Engineer: The target is a bacterial thioredoxin family protein: MPPTVELLLWSGCPSHERAREQLAGVMAELGLDPASVTERAVESDEEAGRLGFVGSPTVLVDGRDAVDSAGAPAALTCRLYRRRDGSPSPLPDTEDLREALARAIDSEGDSQ

The starting nanobody is: DVQLVESGGGLVQAGGSLRLSCAASGFTFSDYSMYWGRQAPGKGREWVSGIDADGDTKYYADSVKGRFTISRDNAKNTLYLQMNNLKPEDTALYYCARGDDGRGLLDYWGQGTQVTVSS

Predicted structure:
């Protein structure tokens, strides 16, 4: 079975459309259907705590954050990612996202 | 049998336009998300654009945003890609793909139509 992909978003952040398009592109290139993504709005501190939401956007692959949050606390905030070239971004590095999804695809027969 | 057949490719000068079509058969077209991809010689597949089943949500790669428009006509079982202001970098085999959100996979692909943009 293909991995379960969730996109967690907080309405206070502006990058939702860009996040959707980045995720769709990476998924499609790996043969995954972007329409299978479950979007979840995270709008309260209680929800953030329950979901382990460390900021918007967050991509979960099989329930795990696609990019290591380095122990960041759960919060309603806009997430800052560091791309591989060292620059800051409101979105994860595309290659980090691709590798997380590719790893989940490679392990689907063992994990599912 | 599920079939996806692309058409509308050809040779065009930089700055020109083409409209690609993907004729679908063998399934209920209106139930499925659809995507365009492309592959240039010696390169991996590149995602271009996507559209959900009812046409409400459209997605574009950064490299084509503002120049390409995806659309669908569910009554005619046809997916479209309007390509404007074409650049030599757009030269590729263009193919459509069907998404199956119940399985989470792109499960059928067309054979493709060649687009060649001369400078």
């Amino acid at each position: 079975m293909p991995p379960t992909v969730e996109l967690l978003l907080w309405s206070g952040c502006p990058s939702h459309e860009r996040a959707r398009e980045q995720l769709a592109g990476v998924m499609a290139e790996l043969g995954l259907d972007p329409a299978s993504v479950t979007e979840r709005a995270v709008e309260s501190d209680e929800e953030a705590g329950r979901l382990g939401f460390v900021g918007s956007p967050t991509v979960l692959v099989d329930g795990r954050d696609a990019v290591d949050s380095a122990g960041a606390p759960a919060a309603l905030t806009c997430r800052l990612y560091r791309r591989r070239d060292g620059s800051p971004s409101p979105l994860p590095d595309t290659e980090d996202l691709r590798e997380a999804l590719a790893r989940a695809i490679d392990s689907e027969g063992d994990s599912q | 049998d599920v079939q996806l057949v692309e058409s509308g490719g050809g040779l065009v000068q930089a700055g020109g336009s083409l409209r690609l079509s993907c004729a679908a058969s063998g399934f209920t077209f209106s139930d499925y998300s659809m995507y365009w991809g492309r592959q240039a010689p010696g390169k991996g597949r590149e995602w271009v654009s996507g559209i959900d089943a009812d046409g409400d949500t459209k997605y574009y790669a950064d490299s084509v945003k503002g120049r390409f428009t995806i659309s669908r006509d569910n009554a005619k079982n046809t997916l479209y890609l309007q390509m404007n202001n074409l650049k030599p970098e757009d030269t590729a085999l263009y193919y459509c793909a069907r998404g199956d959100d119940g399985r989470g996979l792109l499960d059928y692909w067309g054979q493709g139509t060649q687009v060649t943009v001369s400078s």

Analyst: Every structure and outcome here is a computed prediction, with no binding measured.

Engineer: Numbering each chain sequentially, binder Asp52 in CDR2 has no stable contact with the target. Does the D52F variant bind more tightly than the starting design?

Analyst: Yes, it is predicted to bind more tightly, and it becomes the baseline. Phe52 rests against target Pro34 and Ala35. Covering this small nonpolar patch probably outweighs the contacts lost between binder Tyr35 and target Ala35, and between binder Trp47 and target Ala24.

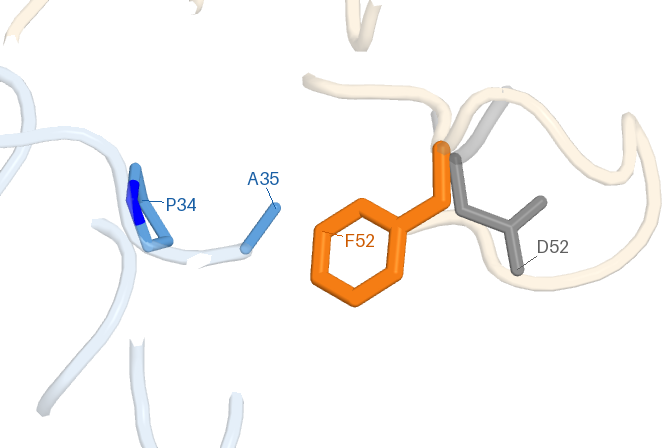
D52F beside target Pro34 and Ala35, with the old side chain gray, the new one orange and target residues blue. Dashes in these pictures mark polar contacts in a single prediction; the text follows the consensus of the predictions, so the two can differ.

Engineer: In CDR3, binder Asp100 hydrogen-bonds through its backbone to target Asp33. Does D100N disrupt the association?

Analyst: No, predicted association is essentially unaffected, and the baseline stays. Asn100 makes the same backbone bond, so the charge of this small side chain seems to matter little.

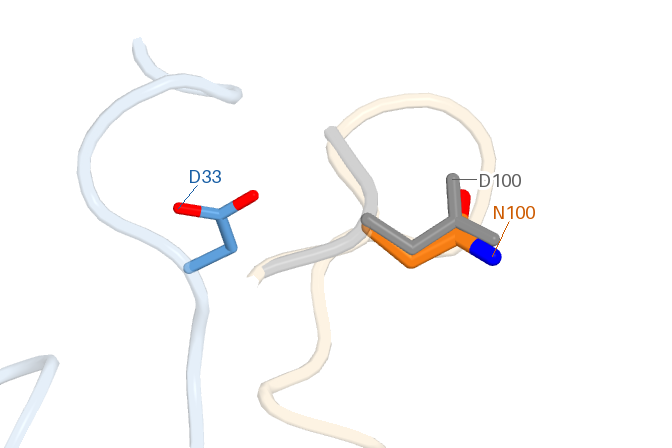
D100N with target Asp33.

Engineer: Binder Leu106, also in CDR3, lies against target Ala28, Gly31, Leu32 and Asp33, with a backbone hydrogen bond to Gly31. Tell me if L106H compromises binding.

Analyst: Yes, predicted binding is severely compromised. The variant has no reliable placement on the target. A polar, rigid ring probably fits poorly where leucine covers the end of a target helix and the adjoining loop.

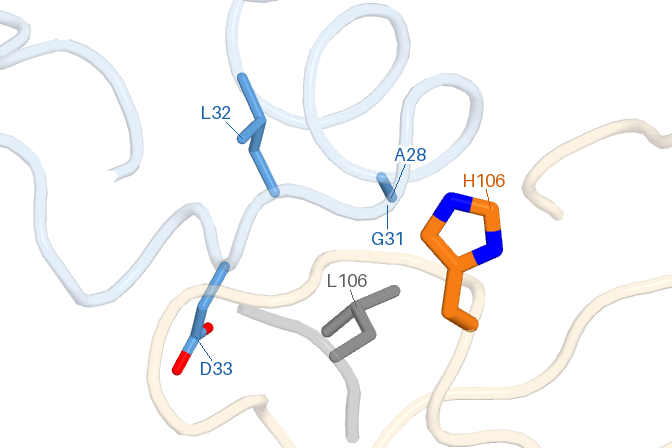
L106H overlaid on the baseline pose, with target Ala28, Gly31, Leu32 and Asp33.

Engineer: CDR3 residues Asp100 and Gly104 both bond to target Asp33 through their backbones. Does D100N together with G104R strengthen binding?

Analyst: Yes, it strengthens predicted binding, and both changes enter the baseline. The backbone bonds persist, while Arg104 lies along target Met1, Pro2, Pro3, Thr4 and Ser36 and hydrogen-bonds to the backbones of both prolines. Binder Tyr35 also regains its bond to target Ala35. Since D100N alone is neutral, the gain probably comes from arginine reaching the target's N-terminus.

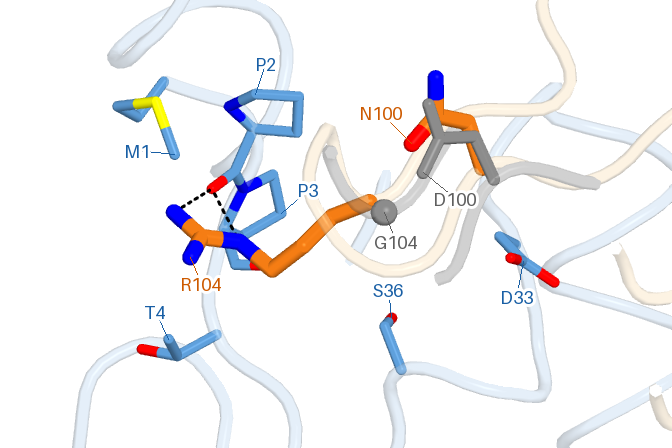
G104R and D100N with target Met1 to Thr4, Asp33 and Ser36.

Engineer: Binder Tyr35 in CDR1 touches target Pro34 and hydrogen-bonds to Asp33 and the Ala35 backbone. Asp101 in CDR3 touches target Ala35 and Ser36, and its backbone bonds to Asp33. Is Y35K with D101T beneficial, detrimental or neutral?

Analyst: Strongly detrimental in the prediction. No dependable binding mode emerges. Lysine may be hard to bury where the tyrosine ring sits, but neither change can be blamed separately.

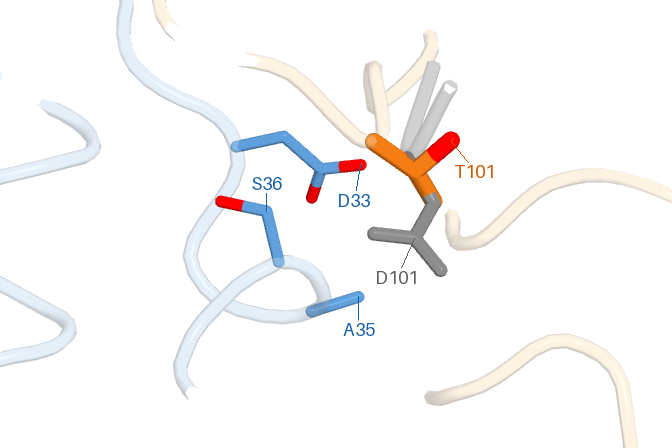
D101T overlaid on the baseline pose, with target Asp33, Ala35 and Ser36.

Engineer: D101K alone reverses the charge of that aspartate beside target Asp33, Ala35 and Ser36. Does this variant bind more tightly than the baseline?

Analyst: Yes, tighter binding is predicted, and Lys101 is carried forward. It keeps the same contacts, while binder Arg104 stops packing against target Met1 and Pro3. The contacts don't explain the gain, but replacing a negative charge with a positive one near target Asp33 plausibly does.

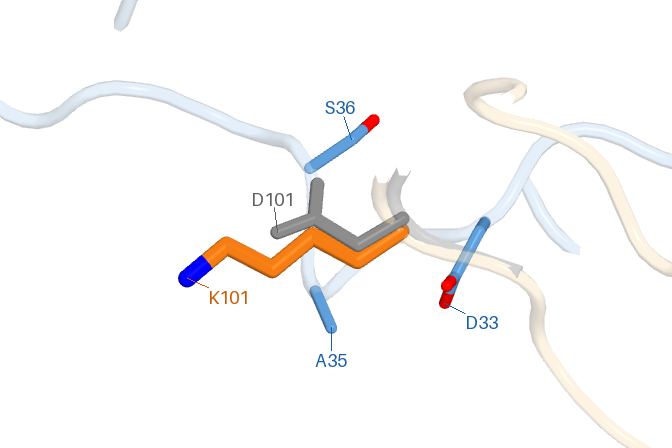
D101K with target Asp33, Ala35 and Ser36.

Engineer: Binder Lys101 now holds those contacts. Does K101F disrupt the association?

Analyst: Yes, modelled association is badly disrupted. Phe101 touches the same residues, though the backbone of binder Tyr60 loses a hydrogen bond to target Glu21. I infer that a flexible, positive side chain suits this site better than a bulky, uncharged ring.

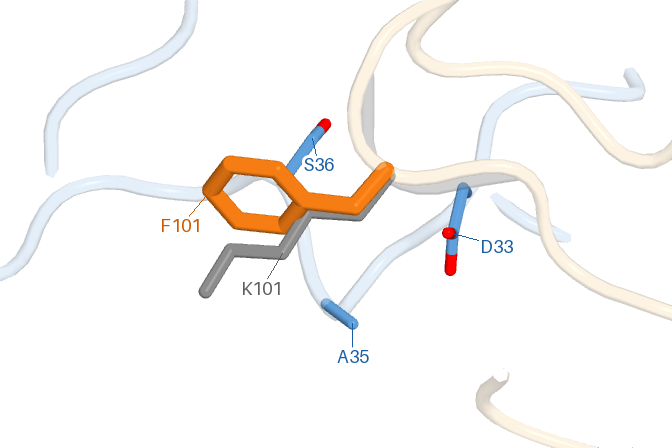
K101F with target Asp33, Ala35 and Ser36.

Engineer: In CDR3, Arg103 only grazes target Pro2. Binder Arg104 bonds to the backbones of target Pro2, Pro3 and Asp33 and lies against Pro2, Thr4 and Ser36. What happens with R103W and R104K together?

Analyst: Binding is expected to deteriorate. Trp103 remains peripheral. Lys104 hydrogen-bonds to target Thr4 but loses the bonds to both prolines, which arginine's branched tip may bridge better. The tryptophan could also contribute to the loss.

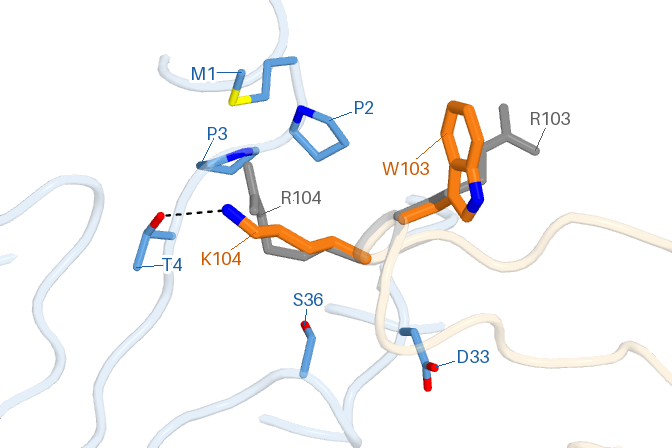
R104K and R103W with target Met1 to Thr4, Asp33 and Ser36.

Engineer: Tell me if R104L, replacing only the arginine that bonds to the target's N-terminus, compromises binding.

Analyst: Yes, computed binding is heavily compromised. The model cannot place the binder with confidence. Leucine has no side-chain hydrogen bonds to offer, but neither does the original glycine, so its branched shape may also be a poor fit.

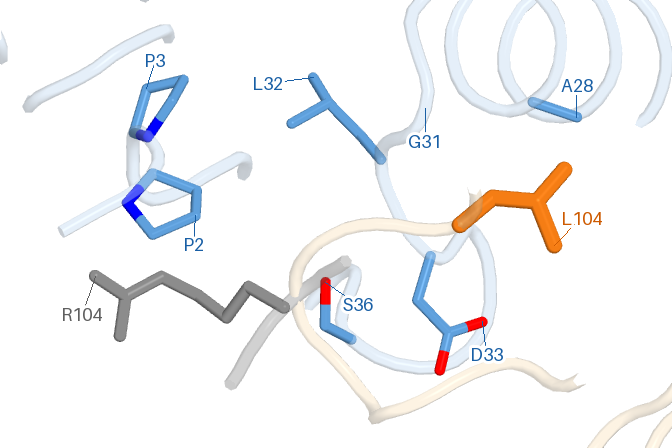
R104L overlaid on the baseline pose, with target residues including Pro2, Pro3, Asp33 and Ser36.

Engineer: Back at binder Leu106, nestled against target Ala28 and Gly31 to Asp33, does L106F strengthen binding?

Analyst: No, predicted binding gets much weaker. The docking becomes uncertain. Phenylalanine is hydrophobic too, which suggests that this site selects for size and shape.

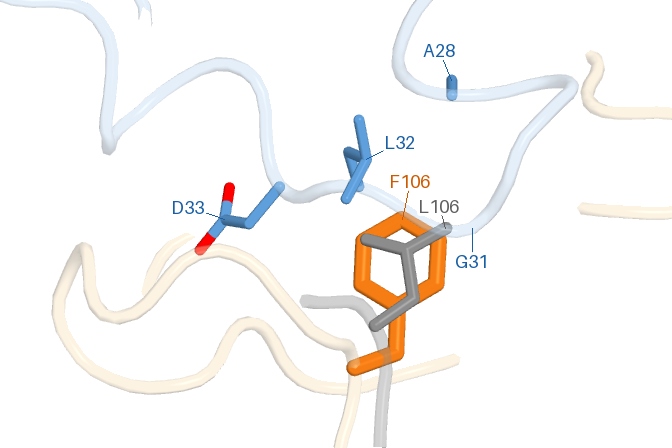
L106F with target Ala28, Gly31, Leu32 and Asp33.

Engineer: L106D puts an acid in place of that leucine, against the same patch. Beneficial, detrimental or neutral?

Analyst: Detrimental, by a large predicted margin. Again there is no trustworthy complex. Aspartate branches like leucine, but it would probably bury a charge on a largely nonpolar surface, close to the negative target Asp33.

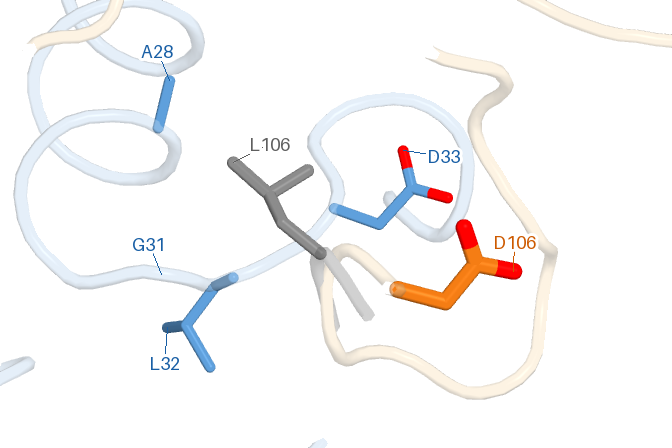
L106D with target Ala28, Gly31, Leu32 and Asp33.

Engineer: Binder Tyr35 currently hydrogen-bonds to target Asp33 and rests on Pro34. Does the Y35N variant bind more tightly than the baseline?

Analyst: No, about as tightly in the prediction, so Tyr35 stays. Asn35 loses the hydrogen bond and only brushes target Pro34. Meanwhile, binder Trp47 picks up target Ala24 and binder Arg104 picks up target Met1. Either these compensate, or the tyrosine contributes less than its contacts suggest.

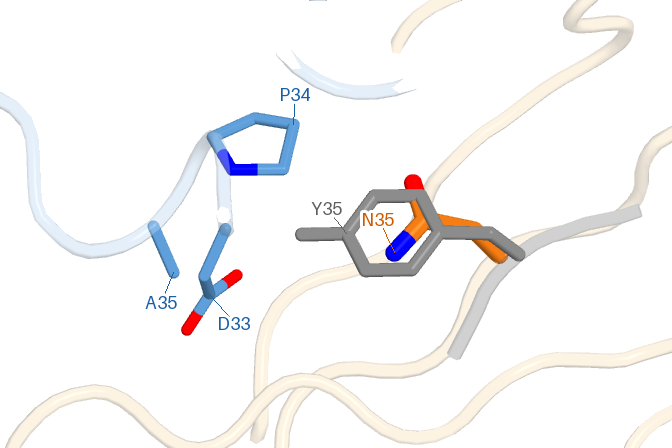
Y35N with target Asp33, Pro34 and Ala35.

Engineer: Binder Asn100 contacts target Asp33 through its backbone. Does N100R disrupt the association?

Analyst: Yes, association is predicted to be severely disrupted. Arg100 keeps the bond, and the only loss is a like-charge pairing between binder Asp62 and target Glu21, so the contacts don't account for this. Perhaps CDR3 cannot accommodate a long, positive side chain here.

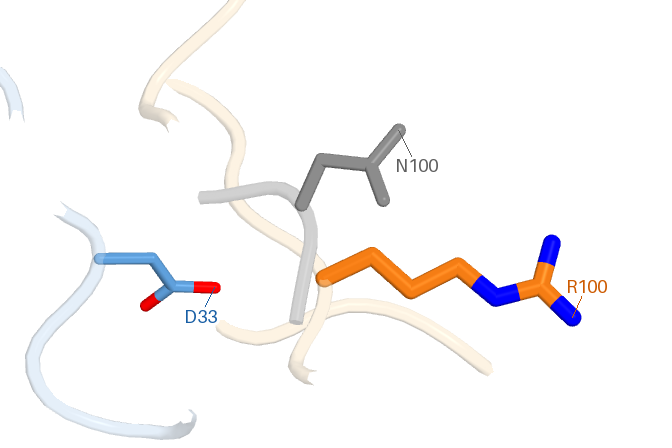
N100R with target Asp33.

Engineer: Binder Phe52 covers target Pro34 and Ala35, and binder Lys101 meets target Asp33, Ala35 and Ser36. What happens when the binder carries F52N and K101T?

Analyst: Predicted binding deteriorates. Asn52 makes no lasting contact. Thr101 adds a hydrogen bond to target Asp33 but leaves Ala35, and binder Tyr60 loses its bond to target Glu21. Lost nonpolar cover, lost positive charge or both could be responsible.

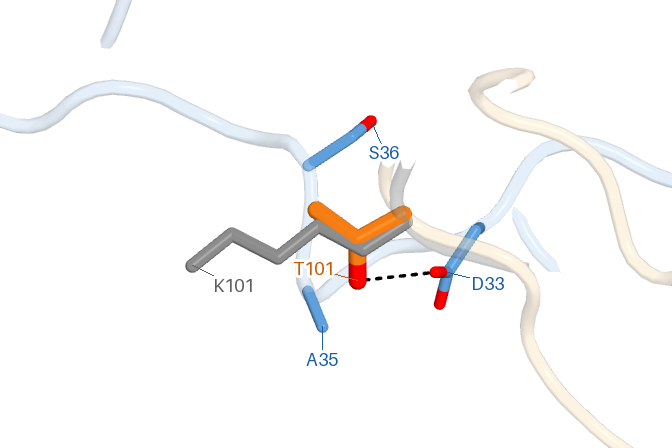
K101T with target Asp33, Ala35 and Ser36.

Engineer: F52W changes that same ring over target Pro34 and Ala35, and R104M replaces the arginine at the target's N-terminus. Tell me if the pair compromises binding.

Analyst: Yes, modelled binding is compromised. Trp52 keeps both contacts. Met104 still meets target Pro2, Asp33 and Ser36, but loses Thr4 and the bonds to the proline backbones. That points toward the methionine, although the two changes aren't separated.

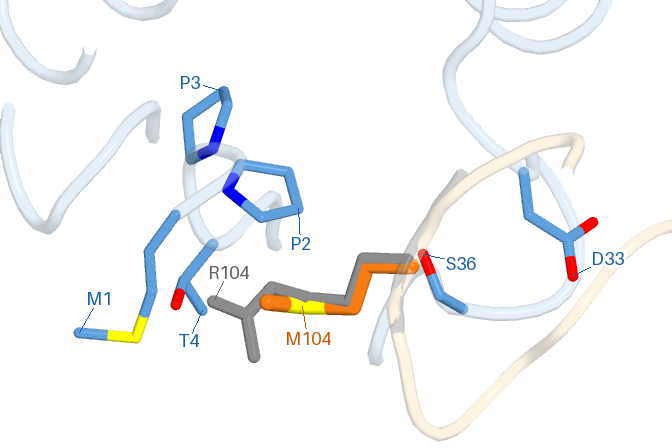
R104M with target Met1 to Thr4, Asp33 and Ser36.

Engineer: Binder Ser33 in CDR1 hydrogen-bonds to target Asp33. Does S33Y strengthen binding?

Analyst: No, binding is predicted to get far weaker. The variant finds no convincing position. Tyrosine also has a hydroxyl, but carries it much farther out, on a ring that probably crowds the binder residues gathered around target Asp33.

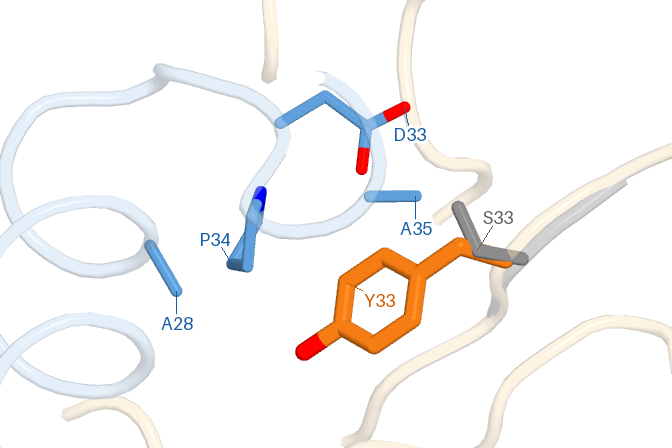
S33Y overlaid on the baseline pose, with target Ala28, Asp33, Pro34 and Ala35.

Engineer: Binder Arg104 holds the target's N-terminus with its side chain and target Asp33 with its backbone. Which label fits R104P: beneficial, detrimental or neutral?

Analyst: Detrimental, and greatly so in the prediction. The binding geometry is unresolved. Proline lacks both arginine's reach and a backbone amide hydrogen, so it probably undermines both interactions and may distort the loop.

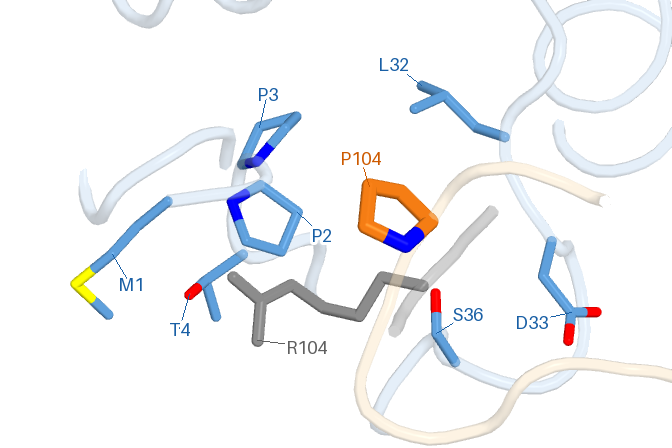
R104P with target Met1 to Thr4, Leu32, Asp33 and Ser36.

Engineer: Binder Gly102 in CDR3 has no consistent target contact. What happens with G102A?

Analyst: Binding is expected to stay level, and the baseline keeps glycine. Ala102 just skims target Met1, probably too lightly for the added methyl group to matter.

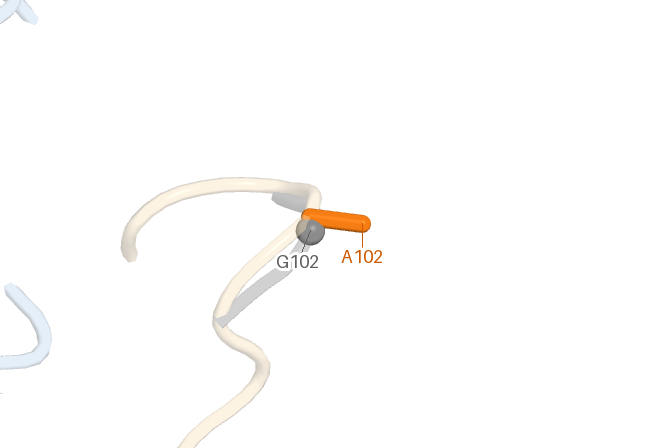
G102A, with no target residue near enough to draw.

Engineer: Which design is best overall?

Analyst: The baseline carrying D52F, D100N, D101K and G104R. It is predicted to bind far better than the starting design, with a confidently modelled interface.

Its sequence is: DVQLVESGGGLVQAGGSLRLSCAASGFTFSDYSMYWGRQAPGKGREWVSGIFADGDTKYYADSVKGRFTISRDNAKNTLYLQMNNLKPEDTALYYCARGNKGRRLLDYWGQGTQVTVSS

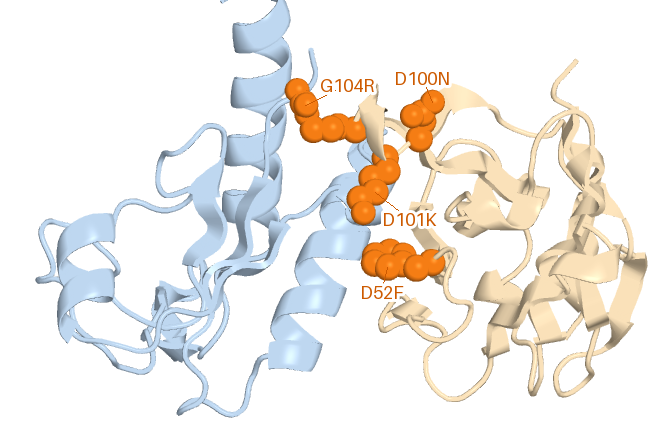
The final complex, with the target pale blue, the binder pale orange and side chains that differ from the start as orange spheres.

Engineer: What does this target want from a binder?

Analyst: The predictions favor an interface centered on target Asp33, held by the side chains of binder Ser33 and Tyr35 and the backbone at positions 100, 101 and 104. Around it, they favor leucine at binder position 106 for the nonpolar patch, arginine at 104 for the target's N-terminal backbone, lysine at 101 near the acid, and an aromatic ring at 52 over target Pro34 and Ala35. Binder Trp47, Tyr59, Tyr60 and Lys65 contact the helical stretch from target Arg20 to Glu29, though no variant tests them.

The predictions tolerate asparagine at binder position 35, aspartate or asparagine at 100, and alanine at 102. They disfavor rings or an acid at 106, leucine or proline at 104, phenylalanine at 101 and tyrosine in place of the small Ser33. They also disfavor arginine at 100, so positive charge near target Asp33 appears to help only where the side chain fits.